Q: What is the starting design, and how does it sit? The target is an HTH merR-type domain-containing protein from Hahella, possibly just one domain of it.

Target: MAREIKIDVTYSFTLGELSDRAGVSPDFILELVDLGVLEPTRKDKVLIFESRSLARLQRARRLQRDLDVNLPGIAMCLDLLDEIKQLRWEIDNLRRLHKSEFEE

Starting nanobody: DVQLQESGGGLVQAGGSLRLSCAASGSELIVYDTGWWRQAPGKEREFVARIDVDGTARLADSVKGRFTISIDSAENTLALQMNRLKPEDTAVYYCFADDDGRYWGQGTQVTVSS

The predicted pose of the binder on its target:
Amino acid sequence: MAREIKIDVTYSFTLGELSDRAGVSPDFILELVDLGVLEPTRKDKVLIFESRSLARLQRARRLQRDLDVNLPGIAMCLDLLDEIKQLRWEIDNLRRLHKSEFEE
Amino acid sequence: DVQLQESGGGLVQAGGSLRLSCAASGSELIVYDTGWWRQAPGKEREFVARIDVDGTARLADSVKGRFTISIDSAENTLALQMNRLKPEDTAVYYCFADDDGRYWGQGTQVTVSS
Repeated sequence: MAREIKIDVTYSFTLGELSDRAGVSPDFILELVDLGVLEPTRKDKVLIFESRSLARLQRARRLQRDLDVNLPGIAMCLDLLDEIKQLRWEIDNLRRLHKSEFEE
Repeated sequence: DVQLQESGGGLVQAGGSLRLSCAASGSELIVYDTGWWRQAPGKEREFVARIDVDGTARLADSVKGRFTISIDSAENTLALQMNRLKPEDTAVYYCFADDDGRYWGQGTQVTVSS
């Protein structure tokens, strides 16, 4: 089985730190939490966000700023983009196996 | 946009070690799924290793136990430590970053002599 390896570069952010790092208001972040777009953990009654949340928040900001997509639309787009990435990986795996079978 | 540049390739004898680096500019690596593919002459690109945004690493079965992937966020670099190299590891190694699209480096040649 493949071993899961965690790396030292994982970051954690409070709401304020994430707001400052991403350049968006805390209210915008909390709206994304309410929609399930961001899934922080609660530690000692403080919301803690990780690197995945920063990545998703930056993608959400681009959708809102550049395309004027509303928050429910942002949530749907991010879910669809995640699915597209997963499907691309699955296609790459199928192409490798398919090519191997025919190129013998 | 993120731009990627590999370095650290070269010629090494079988059993030796090499460390590849991938310098990123334009964006921070920690917000991408990042990793390495390789392409030997006359073959399709082959997956080598990946680190997901959540820090989970996955390596191809052919390199497990020999290769290690890591990110140095302070230097904004992705690294591939390659130990116990075999002639079949000879290839051009490409780093990648993946989010809404896929970004590739230019590649660095690794040649393992017997």

A: Numbering each chain sequentially, CDR1 reaches the target's Y11, R21, L54, A55 and K85. CDR2 runs along its N-terminal loop and touches S51 and R52. CDR3 faces its charged helical residues R62, K85, R88 and D92, while the binder's F47, R50 and F96 gather around target W89. All structures and outcomes here come from computation, so they are plausible but untested.

Q: What does D98E in CDR3 do?

A: Predicted binding is essentially unchanged. The aspartate meets the target's K85, R88 and W89. Glutamate keeps the charge, but its placement is too uncertain to compare contacts. The start remains the reference, the best design so far.

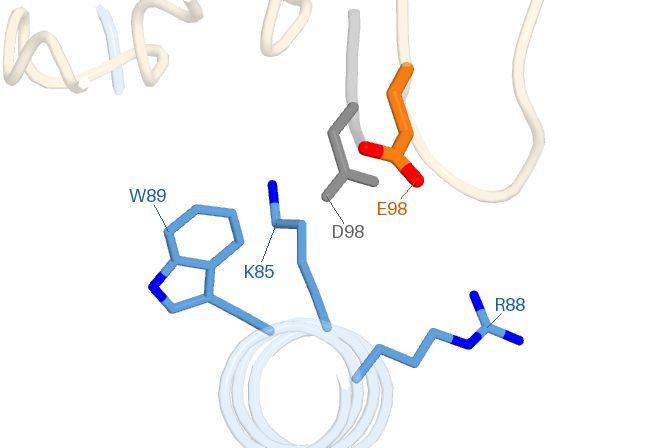
D98E beside target K85, R88 and W89, with the old side chain gray, the new one orange and target residues blue. These views use one predicted model apiece and draw its polar contacts as dashes; a bond that most other predictions lack is treated as absent in the text.

Q: What about E28D, V31A, D52L and G101R together?

A: The modelled interaction is about as strong as before. Binder D28 still pairs with target R21, A31 still rests against target L54 and A55, and L52 and R101 make no lasting contact. Salt bridges to the target's R88 and D92 disappear elsewhere. None of these swaps is kept.

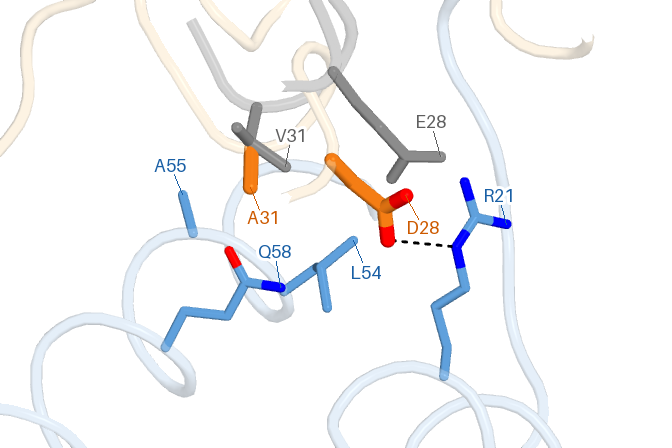
V31A and E28D with target R21, L54, A55 and Q58.

Q: And G55M in CDR2?

A: It is predicted to improve binding. Glycine only grazes the target's K6 and I7, whereas methionine reaches its Y11, plausibly adding a nonpolar surface against the ring. Nearby, binder V53 gains a backbone hydrogen bond to target S51, and binder D54 a salt bridge to target R52. This variant becomes the reference.

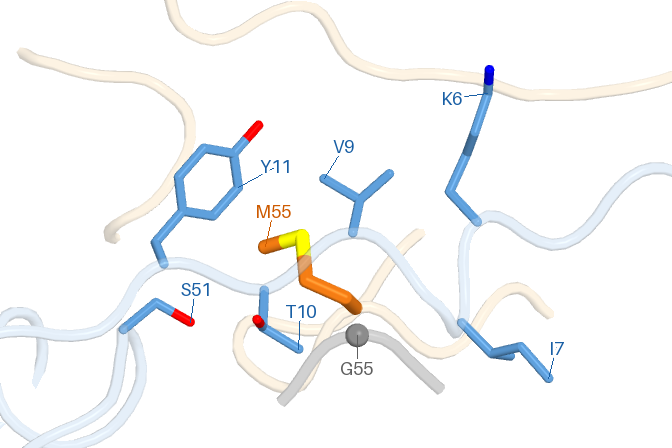
G55M with target K6, I7, V9, T10, Y11 and S51.

Q: What happens with V53A and M55G?

A: The variant is a much poorer predicted binder and is dropped. Both swaps shrink CDR2 side chains, which lay against target R52 and Y11 respectively. Lost packing is a reasonable guess, but no reliable arrangement emerges to confirm it.

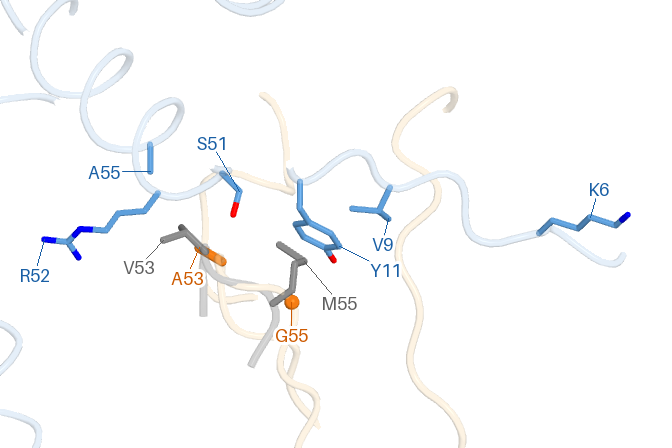
M55G and V53A with target K6, V9, Y11, S51, R52 and A55.

Q: How about E28D and I30Q in CDR1?

A: The modelled interaction gets far weaker, so the reference stays. Binder E28 paired with target R21 and I30 touched target Y11; the new contacts are uncertain. Since an earlier variant tolerated E28D, suspicion falls on putting polar glutamine against the ring, though that swap is not isolated.

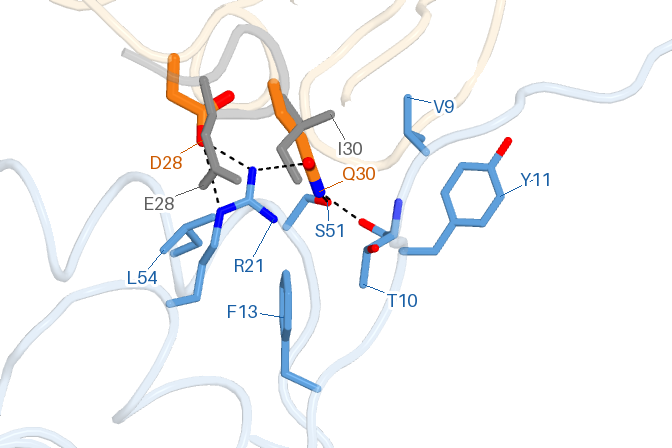
I30Q and E28D with target V9, T10, Y11, F13, R21, S51 and L54.

Q: What of D52L with D98E?

A: The pair is computed to be favorable and carries forward. Binder E98 keeps the salt bridge to target R88 and also touches K85 and hydrogen-bonds to W89, perhaps through its longer reach. Binder position 52 has no stable contact either way, and D54 loses target R52. D98E alone was neutral in the starting design, so it cannot simply take the credit.

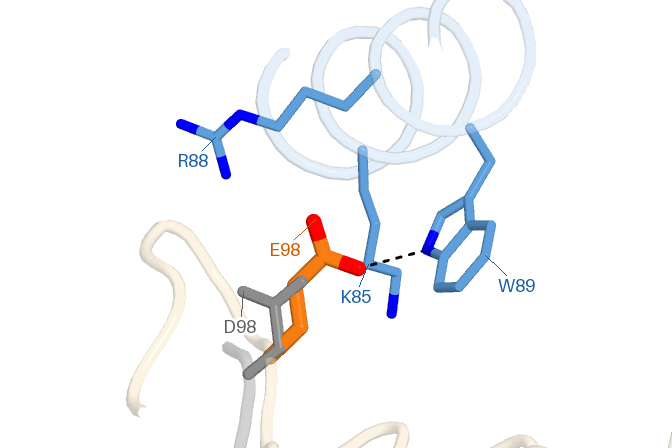
D98E with target K85, R88 and W89.

Q: And V31A with M55G?

A: They are predicted to impair binding severely and are discarded. Binder A31 keeps target A55 but loses L54. G55 forms a backbone hydrogen bond with target I7, yet gives up methionine's packing against I7 and Y11. That loss may matter most, since V31A was tolerated before.

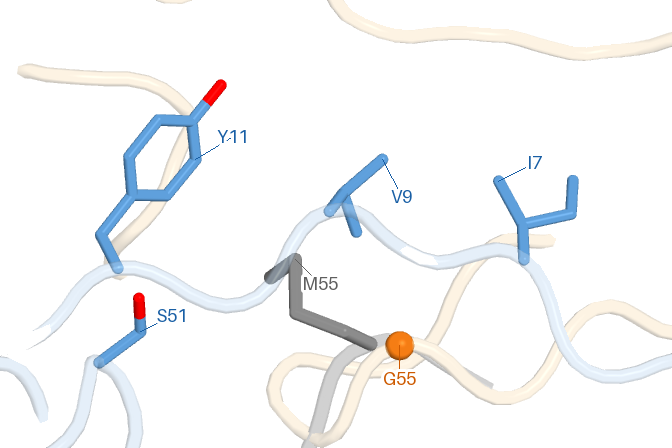
M55G with target I7, V9, Y11 and S51.

Q: What do E28V and D100S do?

A: The variant is a poorer predicted binder, and the reference stands. Binder V28 loses the salt bridge to target R21, and S100 in CDR3 loses the one to R62 while retaining a backbone hydrogen bond to R88. Removing acids opposite arginines probably costs attraction, though their shares cannot be separated.

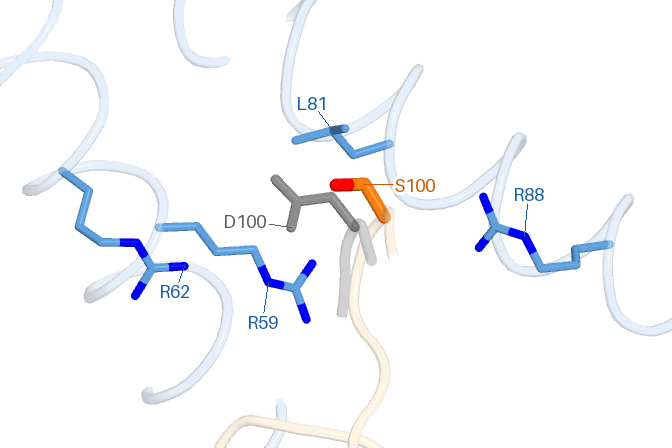
D100S with target R59, R62, L81 and R88.

Q: How do R50V and G101Y fare?

A: The modelled interaction gets stronger, making this the reference. Binder V50 touches target W89 as arginine did, and position 101 has no persistent contact before or after. Shedding a positive charge near this basic helix may help, but the contacts do not explain the gain.

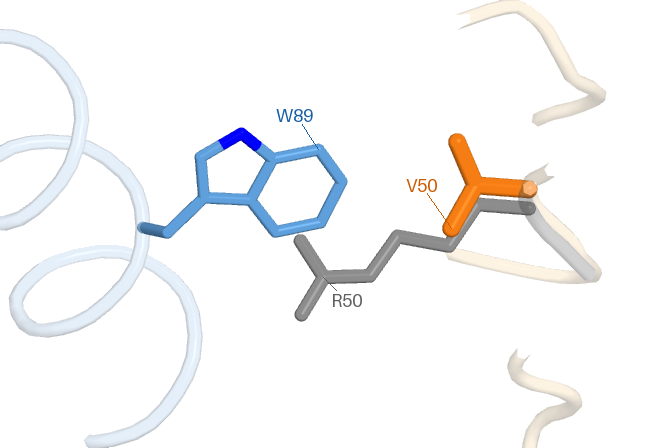
R50V with target W89.

Q: What about E28D, V31A, T34V and V50I?

A: Together they are predicted to improve binding, and all are kept. Binder D28, A31 and I50 preserve the contacts with target R21, L54 and A55, and W89, respectively, while position 34 stays out of the interface. Binder D99 and Y101 newly lean against target R59 and R62. CDR3 may sit more snugly, but no single swap can be credited.

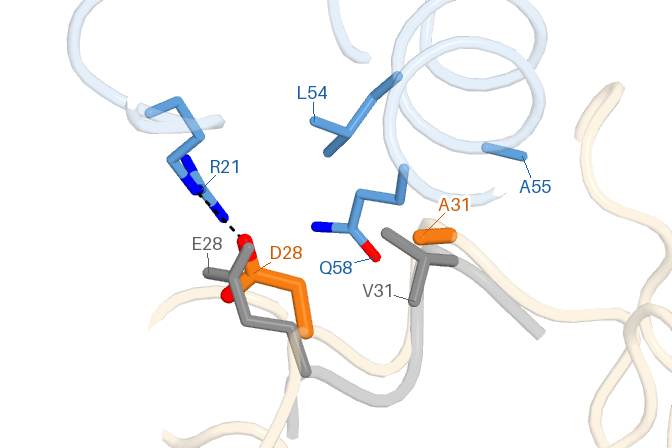
V31A and E28D with target R21, L54, A55 and Q58.

Q: And Y32N with D100E?

A: This is computed to be strongly unfavorable and is set aside. Binder N32 loses tyrosine's faint touch on target Q58. E100 retains aspartate's salt bridges to target R59 and R62 but loses its close fit against R59 and L81, and binder Y101 leaves R62. Charge alone may not suffice, although Y32N could also contribute.

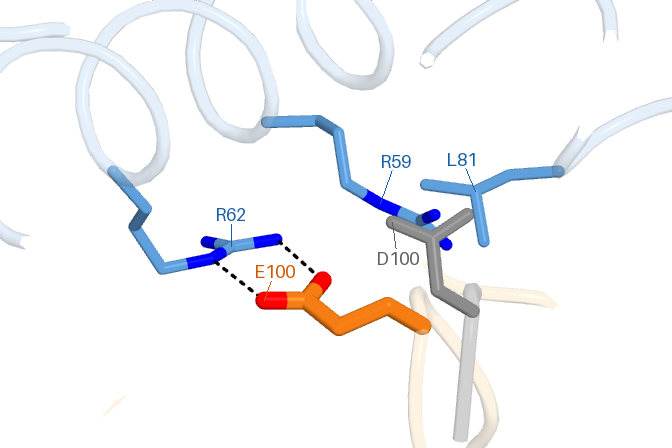
D100E with target R59, R62 and L81.

Q: What does Y32I in CDR1 do?

A: It gives a better predicted binder, the new reference. Isoleucine makes no lasting contact where tyrosine brushed target Q58, so the benefit is probably indirect, perhaps through loop shape. Binder V53 gains a backbone hydrogen bond with target R52, while D99 slips off target R59.

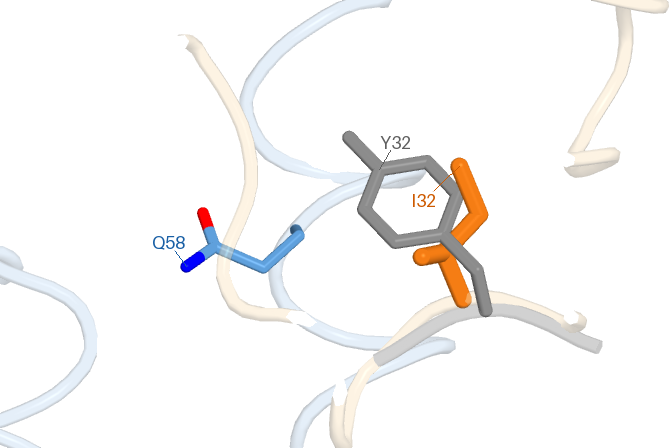
Y32I with target Q58.

Q: How about D100P?

A: The modelled interaction gets much weaker, and aspartate stays. Proline touches target L81 and makes a backbone hydrogen bond to R88, but cannot form salt bridges with R59 and R62. It may also constrain CDR3, where binder E98 loses target K85.

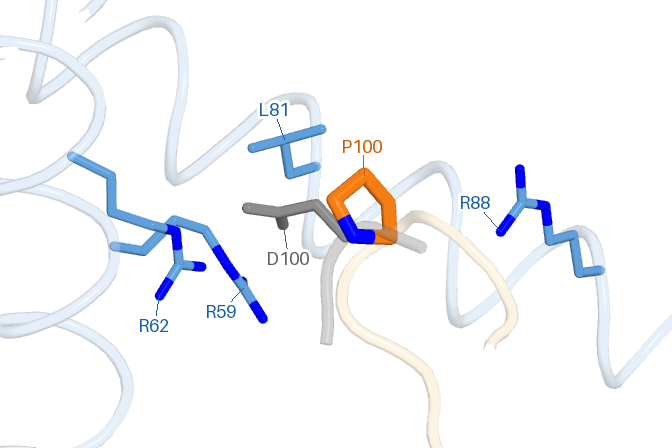
D100P with target R59, R62, L81 and R88.

Q: And D100M?

A: It is predicted to impair binding greatly and is not kept. Methionine also meets target L81 and bonds to R88 through the backbone, leaving R59 and R62 without this acid. Taken with the serine, glutamate and proline variants, this suggests the site prefers a short, negatively charged side chain.

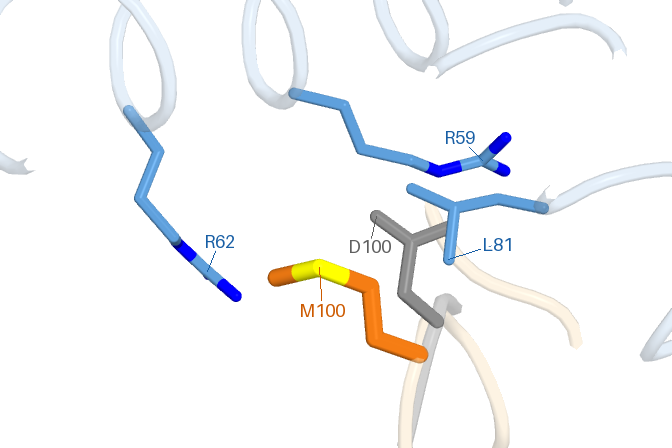
D100M with target R59, R62 and L81.

Q: What happens with D33N, V53L, T56A and F96P?

A: The set is computed to be highly unfavorable and is dropped. The original residues met the target at K85, S51 through A55, K6 and W89, respectively. The swaps remove a charge, reshape CDR2 side chains and replace an aromatic ring, but with no dependable placement the cause stays open.

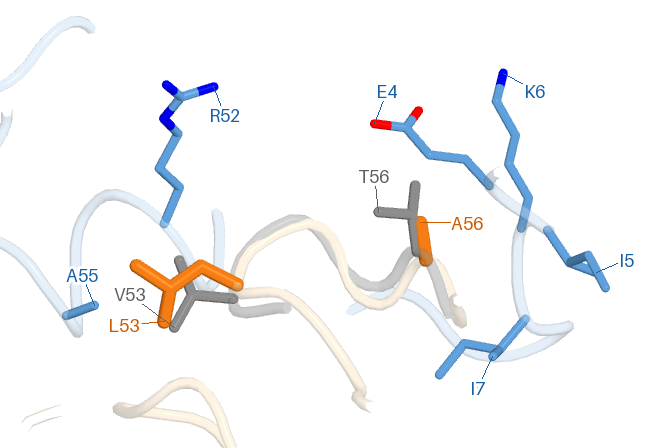
V53L and T56A, laid onto the earlier design's pose, with target E4, I5, K6, I7, R52 and A55.

Q: What of I30V, A31V, V53A and E98D?

A: The variant is a far poorer predicted binder, leaving the reference unchanged. Binder I30, A31 and V53 lined the target's Y11, R52, L54 and A55, and E98 reached its K85 and W89. The new arrangement is unresolved, though changes of side-chain size might collectively spoil the fit.

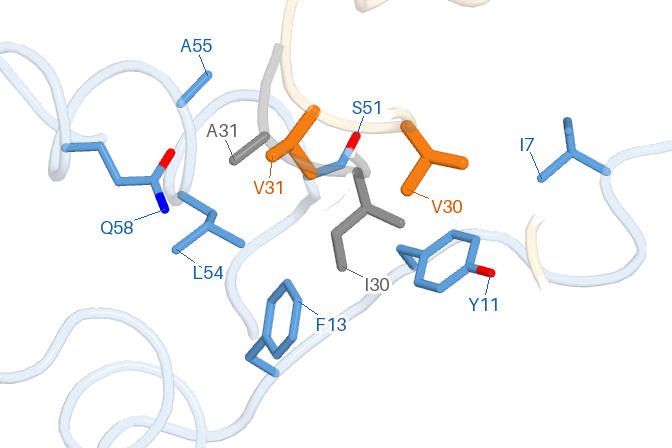
A31V and I30V with target I7, Y11, F13, S51, L54, A55 and Q58.

Q: And A31Y, V53D, T56D and F96Y?

A: The modelled interaction weakens sharply, so none is retained. The swaps put bulk and charge where binder A31 and V53 flanked target A55, an acid by target K6, and a hydroxyl by W89. Crowding or a buried charge could be responsible, but the variant's position is too uncertain to tell.

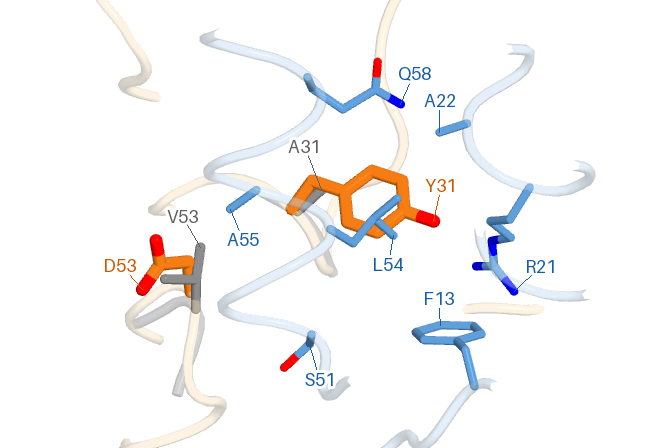
V53D and A31Y, laid onto the earlier design's pose, with target F13, R21, A22, S51, L54, A55 and Q58.

Q: How do D33G and L59V fare?

A: They are computed to be very unfavorable and are discarded. Binder G33 loses the salt bridge to target K85, while V59 makes a backbone hydrogen bond with target R3, which leucine only skimmed. Binder W37, F47 and I50 all lose target W89, suggesting that D33 may help hold this face in place.

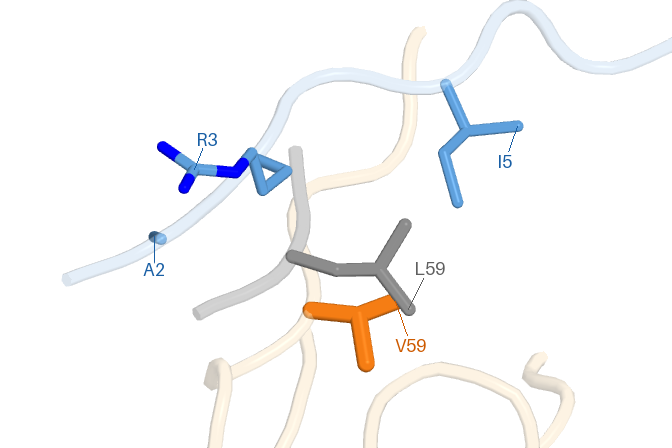
L59V with target A2, R3 and I5.

Q: Which design is best overall?

A: The Y32I variant, a far better predicted binder than the start, with a confidently modelled interface. It carries E28D, V31A, Y32I, T34V, R50I, D52L, G55M, D98E and G101Y.

Its sequence: DVQLQESGGGLVQAGGSLRLSCAASGSDLIAIDVGWWRQAPGKEREFVAIILVDMTARLADSVKGRFTISIDSAENTLALQMNRLKPEDTAVYYCFAEDDYRYWGQGTQVTVSS

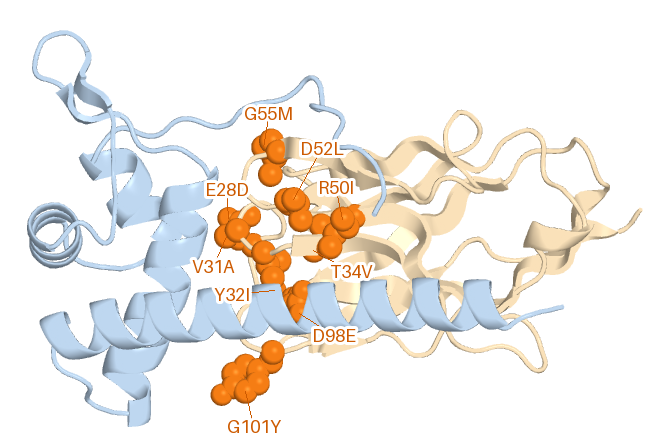
The whole final complex, with the target pale blue, the binder pale orange and side chains that differ from the start as orange spheres.

Q: What does this target want from a binder?

A: The predictions favor acids facing its basic residues: binder D100 against R59 and R62, with D99 alongside, D33 and E98 near K85, and aspartate or glutamate at 28 against R21. They also favor well-fitted nonpolar side chains: binder M55 against target I7 and Y11, I30 against Y11 and L54, compact A31 and V53 by A55, and W37, F47, I50 and F96 around W89.

Single swaps support M55, D100 and the apparently indirect I32; the rest relies on contacts and grouped swaps. The predictions argue against replacing D100 or returning to glycine at 55, and more tentatively against neutralizing 28 or 33, making 30 or 53 polar, or putting bulk at 31.